Nanobody design against a Y4mF family transcriptional regulator from Kribbella

The target, a Kribbella Y4mF family transcriptional regulator, has the sequence: MEIRSAHDLGAAVRQARARRRLTQEQLAREAGVSREWLIRLERGHARLELQLVLNTLAAAGLTLLVSDDDAATEDPTETAWEEVFSPLTAREPEHRRAVDG

The starting nanobody, numbered sequentially along its chain, is: QVQLQESGGGLVQPGGSLRLSCAASGTSIKYNLMGWYRQAPGKERELVASINYLGHAYYAESVEGRFTISRDNVKNTLYLQMNSLKPEDTAMYYCRDRSLNSWGQGTQVTVSS

Here is the predicted structure of the unmutated complex.
Amino acid sequence: MEIRSAHDLGAAVRQARARRRLTQEQLAREAGVSREWLIRLERGHARLELQLVLNTLAAAGLTLLVSDDDAATEDPTETAWEEVFSPLTAREPEHRRAVDG
Amino acid sequence: QVQLQESGGGLVQPGGSLRLSCAASGTSIKYNLMGWYRQAPGKERELVASINYLGHAYYAESVEGRFTISRDNVKNTLYLQMNSLKPEDTAMYYCRDRSLNSWGQGTQVTVSS
Repeated sequence: MEIRSAHDLGAAVRQARARRRLTQEQLAREAGVSREWLIRLERGHARLELQLVLNTLAAAGLTLLVSDDDAATEDPTETAWEEVFSPLTAREPEHRRAVDG
Repeated sequence: QVQLQESGGGLVQPGGSLRLSCAASGTSIKYNLMGWYRQAPGKERELVASINYLGHAYYAESVEGRFTISRDNVKNTLYLQMNSLKPEDTAMYYCRDRSLNSWGQGTQVTVSS
């Protein structure tokens, strides 16, 4: 998923929470934030504490990846694709893309 | 490479206490969402406690009031103080850095008479 804005990030959190069948209160408690704070994140408020946003993504089971647009002149997906599909990359601890992680 | 190493498990009588430790290397845990999970025989792995970078903690309902999660940022170590242990707490306990999705190897806690 490509994130271009606080709104995109908030939508991603809401979708991840819905896939886990969690209420906003349940996710907020797991992340150690207030329900009201989580509502602001899900609505795409731009003035939130960055480190709490990152902790909340982790609580939702999301990983934030950053790519360099200049490095994309080569086909980075071929190399990254092989790493992602390698059985040694630990993409399969006890689950394979199960929503409960 | 990130490594999480748990210790402090063992056999204890009901009502007893244990303190689990999780020593982290290859990363600082200071800013990360850290957690303790457990898996009892025949059960799915469950989140027991979680702590964010501000020290705000979450506890599963089954352990609230008996367990305390804490972190020592100087030692780069996560703790779980477990008091008033019950046979139902018998499980393999795992440390997890939830920000990096890294797991420890687990430490066994057995509560039996």

The structures and binding effects described here may be plausible, but all are computed and none is measured.

The first variant is S50Y+Y58R+S99T. In the binder's CDR2, S50 grazes the target's E30 and Y58 rests against its R29 and E30, while S99 in CDR3 brushes its N55 and A58. For binding to the target, the combination is predicted to be strongly detrimental. No reliable complex emerges. Crowding at position 50 or an arginine facing the target's R29 could be responsible, but the changes cannot be separated. The starting design remains the parent sequence, which is replaced only when a variant improves on it.

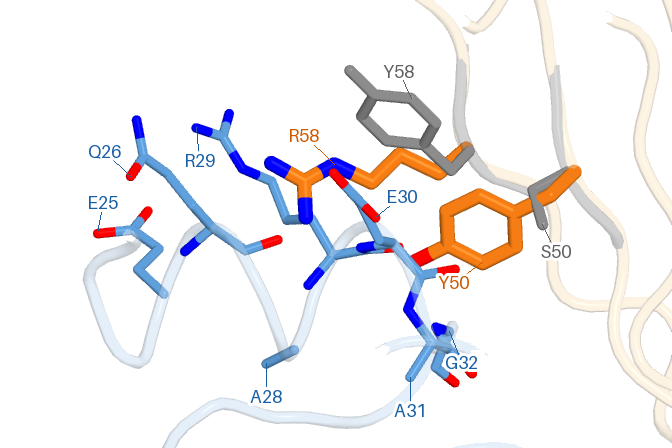
Y58R and S50Y laid onto the earlier pose near the target's R29 and E30, with old side chains gray, new ones orange and target residues blue. Each close-up shows one of several predicted models, with close polar atoms joined by dashes; a bond that most other predictions lack is treated as absent in the text.

K30R changes a CDR1 lysine that has no steady contact with the target. Carrying it, the binder is predicted to bind better than the parent sequence, and the change is kept. The arginine holds the same charge and forms no lasting contact either, so the contacts do not explain the gain.

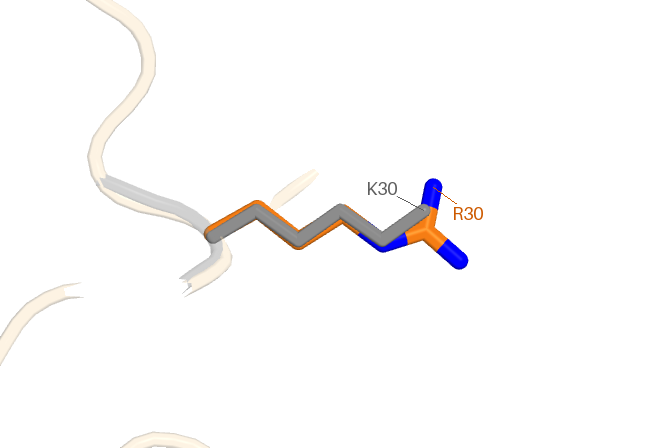
K30R, with no target residue close enough to be drawn.

Y53W replaces a CDR2 tyrosine that hydrogen bonds to the target's E49, lies against E49, Q51, L52 and N55, and bonds to N55 through its own backbone. This change strongly disfavors binding in the prediction. The pose shifts, leaving the tryptophan against the target's L52 and G32 and bonded to the G32 backbone. New bonds form elsewhere, but the binder's Y31 and N52 lose theirs to the target's Q51 and A31. The larger ring, which has no hydroxyl, probably cannot occupy the tyrosine's place in the same way.

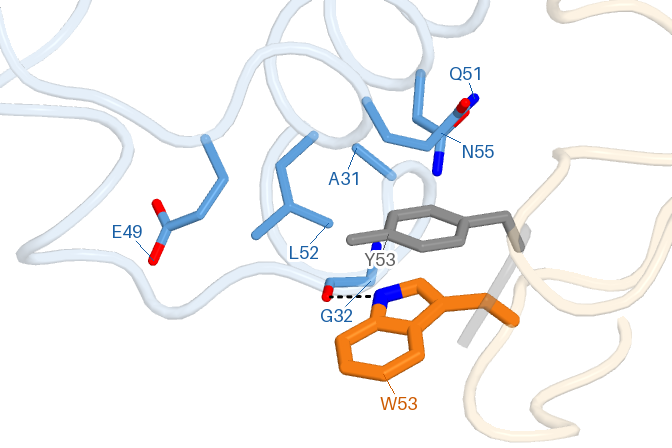
Y53W with the target's G32, E49, Q51, L52 and N55.

L33V shortens a CDR1 leucine that sits against the target's N55, A58 and A59. The expected effect on binding is strongly detrimental. Valine touches the target's A31 and N55 but misses both A58 and A59, and the binder shifts, losing the backbone bond from its Y53 to N55. Leucine's reach seems to matter on this small nonpolar patch.

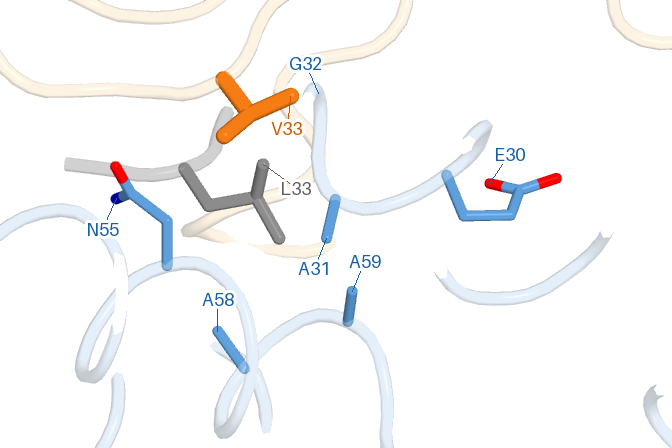
L33V with the target's A31, N55, A58 and A59.

L33S puts a small polar residue in place of the same leucine beside the target's N55, A58 and A59. With it, the binder is predicted to bind far worse than the parent sequence. Its position on the target becomes uncertain, plausibly because serine offers little nonpolar surface to cover the alanine methyl groups.

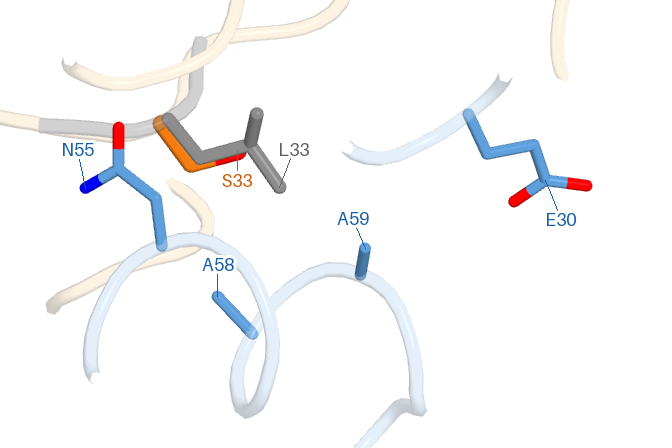
L33S laid onto the earlier pose near the target's N55, A58 and A59.

L54Y alters a CDR2 leucine that leans on the target's L52. This change disfavors binding in the model. The new tyrosine still meets L52, but the binder's neighboring Y53 loses both its own contact with L52 and its hydrogen bond to the target's E49. The added bulk appears to disturb that neighbor.

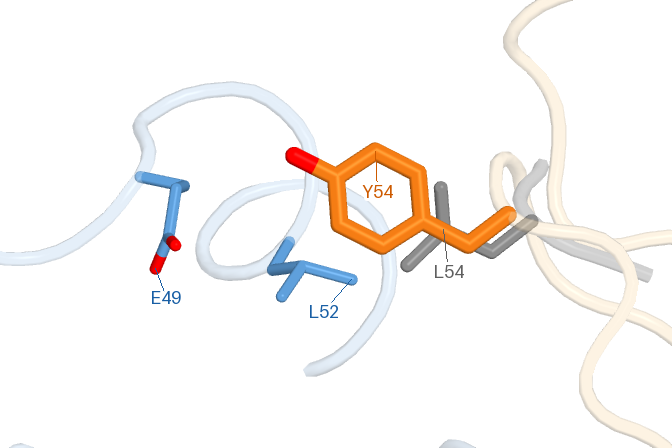
L54Y with the target's E49 and L52.

H56Q replaces a CDR2 histidine that touches the target's G32 and hydrogen bonds to its backbone. For binding, the change is computed to be strongly detrimental. Glutamine can also donate a hydrogen bond, but that is evidently not enough in this parent sequence. With no dependable pose to inspect, the cause stays open.

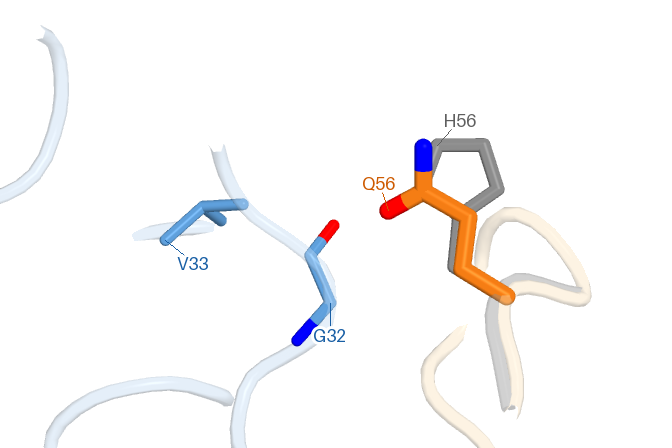
H56Q laid onto the earlier pose near the target's G32 and V33.

S50P changes the CDR2 serine that only grazes the target's E30. Carrying proline, the binder is expected to bind better than the parent sequence, and S50P is carried forward. The ring settles against E30, the binder's L33 gains contact with the target's A31, and its N52 trades contact with N55 for G32 and L52. Proline may fill a small gap and stiffen the start of CDR2. The binder's H56 loses its bond to G32, so that bond looks dispensable here.

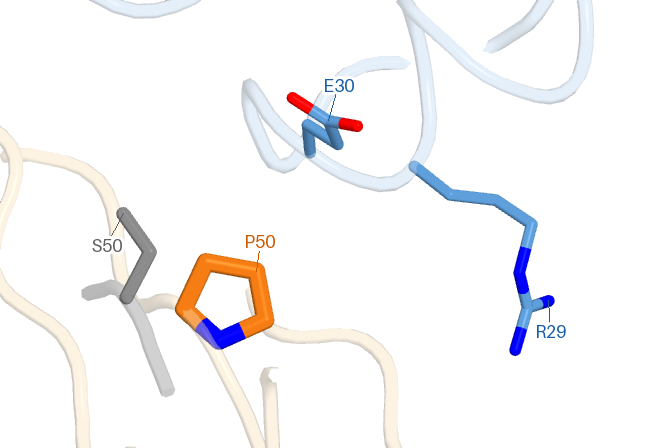
S50P with the target's R29 and E30.

The next variant is L33F+N52T+Y58S. The binder's L33 covers the target's A31, N55, A58 and A59, and its N52 bonds to the backbone of A31 and G32. Its Y58 now lies along the target's R29 and G32 and bonds to the V33 backbone. Together these changes strongly disfavor predicted binding, and no trustworthy pose is found. Phenylalanine may be too large, and threonine and serine too short to reach the backbone, but no single cause is isolated.

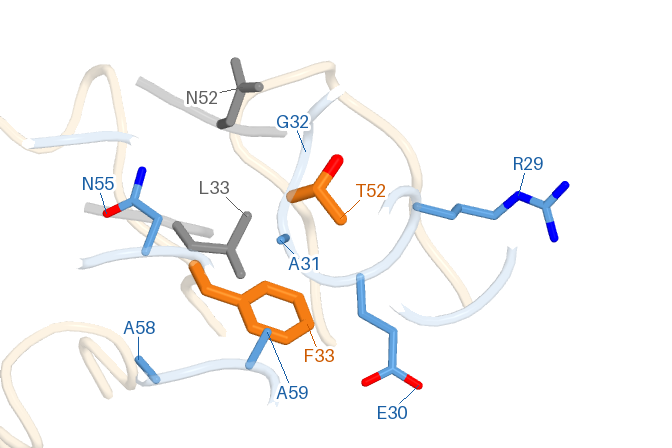
L33F and N52T with the target's A31, G32, N55, A58 and A59.

R30K restores lysine at binder position 30, where arginine has no steady target contact, this time with P50 present. The modelled effect on binding is strongly detrimental. Lysine makes no lasting contact either, though the pose shifts and the binder's Y53 draws away from the target's N55. Both comparisons at this position favor arginine, for reasons the contacts leave unclear.

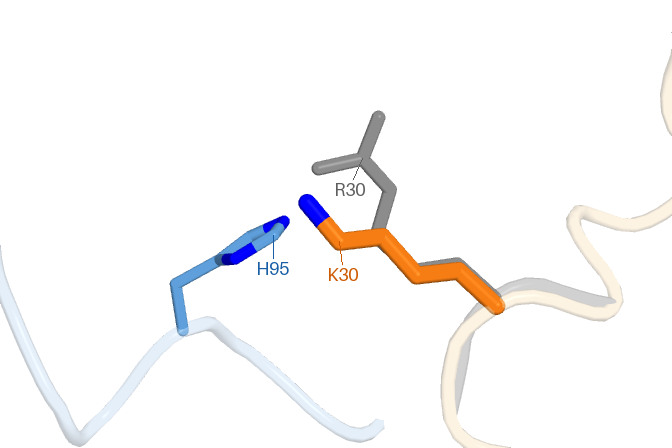
R30K, with the old binder laid onto the new pose and the target's H95 drawn.

Y53W is now made in the P50 background, where the tyrosine still bonds to the target's E49 and touches E49, Q51, L52 and N55. Carrying it, the binder is predicted to bind far worse than the parent sequence. Tryptophan keeps the backbone bond to N55 and the contacts with Q51 and L52, but loses E49. That points to the value of a hydroxyl placed to meet the glutamate's carboxylate.

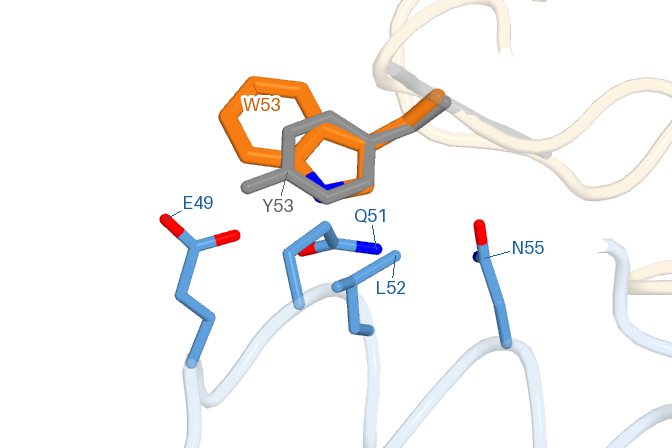
Y53W with the target's E49, Q51, L52 and N55.

Y53R puts a positive charge in place of the tyrosine that bonds to the target's E49. The change strongly disfavors computed binding, and the model cannot place the binder with confidence. Arginine could in principle pair with the glutamate, but its flexible chain is probably a poor substitute for a ring lying against the target's Q51 and L52.

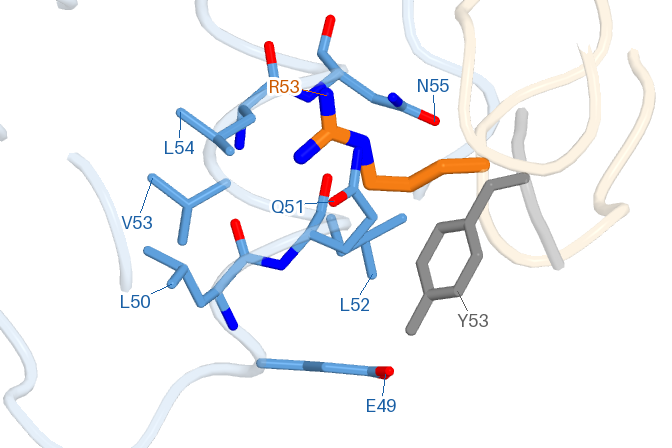
Y53R laid onto the earlier pose near the target's E49, Q51, L52 and N55.

Y53H gives a smaller polar ring to the same position, which faces the target's E49, Q51, L52 and N55. For binding, it is predicted to be strongly detrimental, with no well-defined complex. Histidine may be too short to reach E49 while covering the other residues.

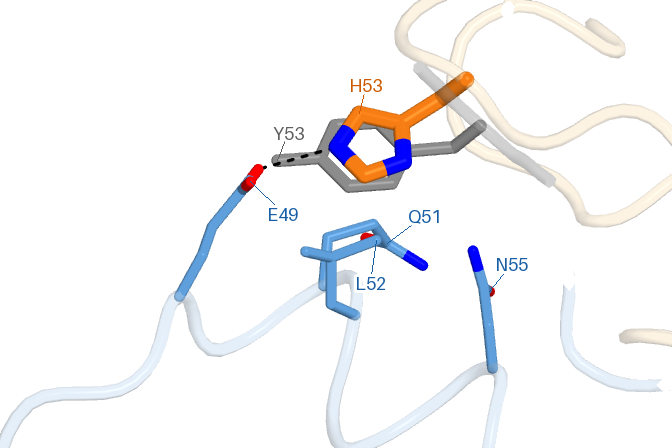
Y53H with the target's E49, Q51, L52 and N55.

Y53L+H56S+Y58T changes the binder's tyrosines that bond to the target's E49 and V33, along with the histidine that now only skims G32. With these changes, the binder is expected to bind far worse than the parent sequence. No convincing pose results. The loss of both rings is a likely cause, though the share of each change is unknown.

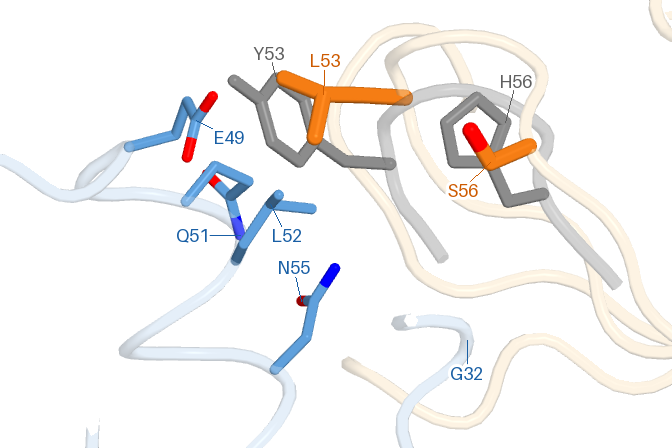
Y53L and H56S with the target's G32, E49, Q51, L52 and N55.

In L33I+L54M+R98I, the binder's original leucines touch the target's alanine patch and L52, respectively. Its R98, in CDR3, forms a salt bridge with the target's E30, lies against A58 and A59 and bonds to their backbone, while sitting near the like-charged R20. The set strongly disfavors binding in the prediction. M54 retains L52, but I33 misses A58 and A59, as valine did. I98 touches E30 and A59 without any polar bonds. The binder's R96 takes up a salt bridge with E30, while its N52 and Y53 lose bonds to the target's A31 and N55. Relief from R20 and the replacement bridge apparently cannot offset the combined losses.

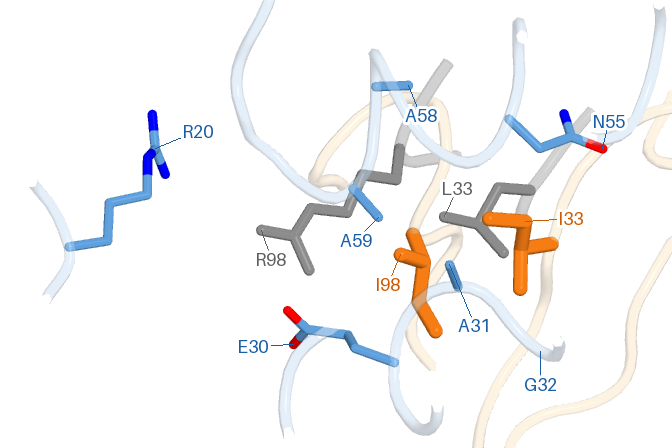
L33I and R98I with the target's R20, E30, A58 and A59.

N32D+H56G+L100R involves one position in each CDR. The binder's N32 brushes the target's N55, its H56 skims G32, and its L100 has no steady contact. For binding, the combination is predicted to be beneficial, and all three changes enter the parent sequence. D32 and G56 remain marginal contacts and R100 makes no lasting one, while the pose shifts and the binder's Y53 loses some contact with N55. Glycine might ease the CDR2 turn, but the contacts do not account for the gain and no one change can be credited.

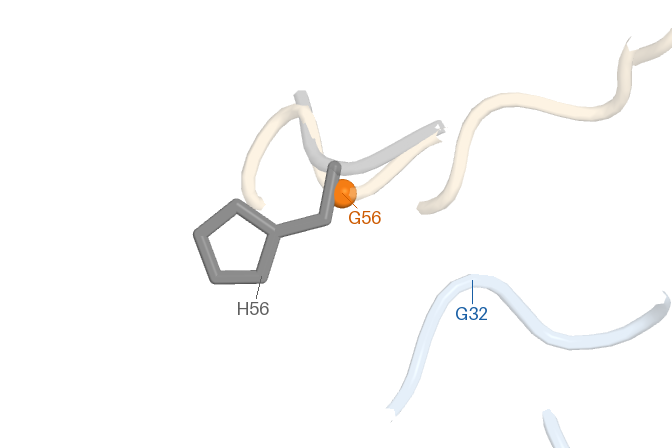
H56G with the target's G32.

D32K+Y53L+Y58Q reverses a binder charge at the edge of the target's N55. It also replaces Y53, which bonds to the target's E49, and Y58, which lies along R29, G32 and V33. Carrying these changes, the binder is computed to bind far worse than the parent sequence. The modelled arrangement is unreliable. Removing both tyrosines is again a plausible cause, although the charge reversal may contribute.

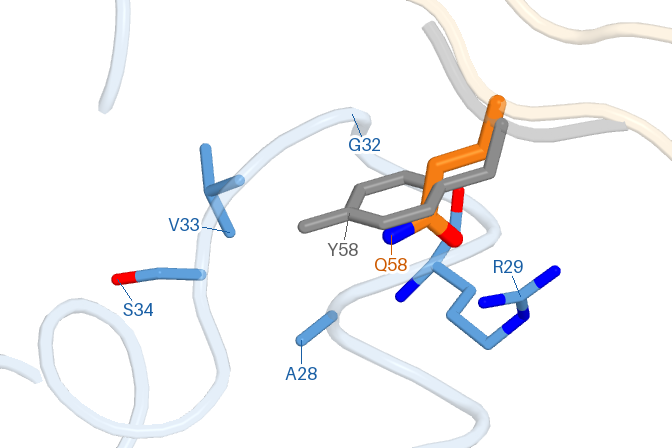
Y58Q laid onto the earlier pose near the target's R29, G32 and V33.

L33M+Y53Q+Y59F changes the binder's leucine against the target's A31, N55 and A59, its tyrosine at E49, and a CDR2 tyrosine whose backbone bonds to the target's R29. These changes strongly disfavor predicted binding, and the binder finds no settled position. Y53Q is a natural suspect given the other results at that site, but methionine's different shape or the lost hydroxyl at position 59 could also matter.

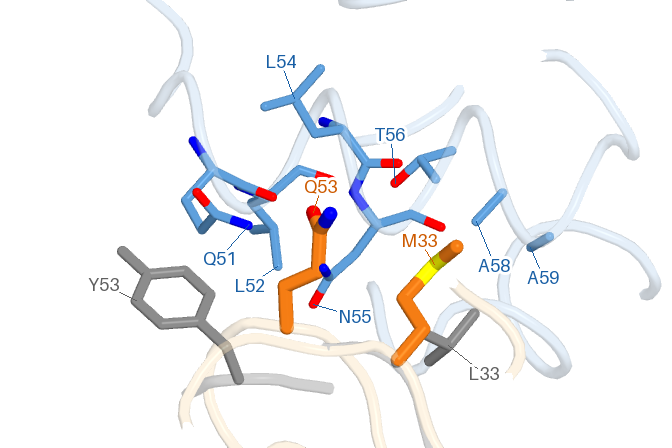
Y53Q and L33M laid onto the earlier pose near the target's Q51, L52, N55 and A59.

Y59R changes only the binder tyrosine whose backbone bonds to the target's R29. Its predicted effect on binding is detrimental. The arginine has no steady target contact, the pose shifts, and the binder's Y58 loses its bond to the V33 backbone. Repulsion from R29 or poorer support for this stretch of CDR2 could explain how a side-chain change costs a backbone bond.

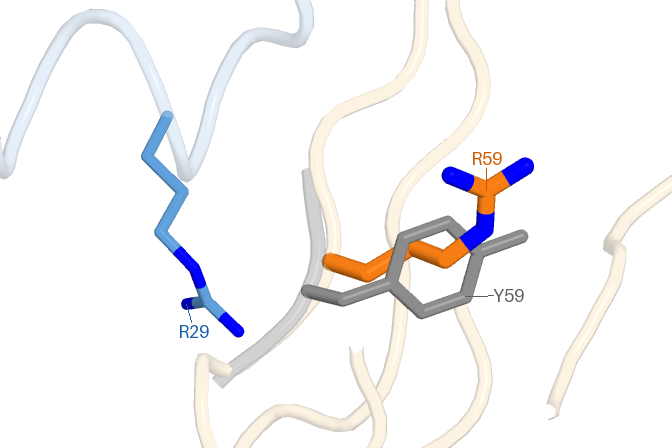
Y59R with the target's R29.

The best design overall carries K30R+N32D+S50P+H56G+L100R. It is predicted to bind far better than the starting nanobody, with a confidently modelled interface, and its sequence is: QVQLQESGGGLVQPGGSLRLSCAASGTSIRYDLMGWYRQAPGKERELVAPINYLGGAYYAESVEGRFTISRDNVKNTLYLQMNSLKPEDTAMYYCRDRSRNSWGQGTQVTVSS

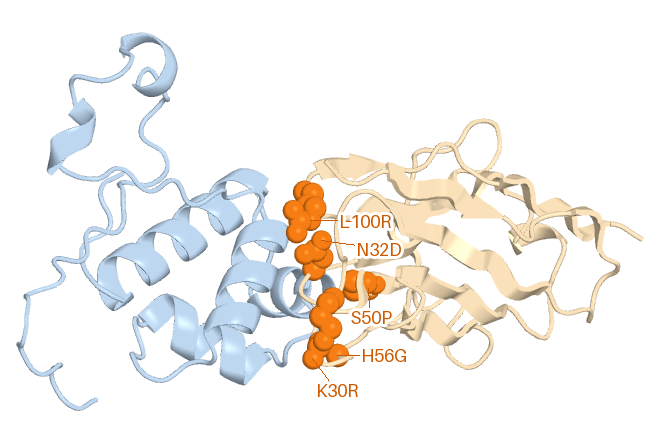
The whole final complex, with the target pale blue, the binder pale orange and the side chains that differ from the start as orange spheres.

The predictions favor a binder that joins two neighboring surfaces of this target. On the one running from E49 to A59, they favor tyrosine at binder position 53, with its ring against the target's Q51 and L52 and its hydroxyl at E49. They also favor leucine at 33 over the target's A31, N55 and A59, and leucine rather than tyrosine at 54. The binder's Y31 adds backbone bonds to Q51 and N55, though it is never varied.

Along the target's R29 to V33, the predictions favor compact proline at binder position 50 against E30, with N52 and Y58 bonding to exposed backbone and Y59 holding R29. The binder's R98 links the two surfaces by pairing with E30 and bonding to the A58 and A59 backbone. Support for N52, Y58 and R98 comes only from modelled contacts and combined changes.

The changes to avoid, on these predictions, are replacing Y53, shortening or reshaping L33, adding an aromatic ring at 54, and placing glutamine at 56 or arginine at 59. The gains come from positions with little or no target contact. Among them, arginine is favored over lysine at 30, and D32, G56 and R100 are supported only as a set.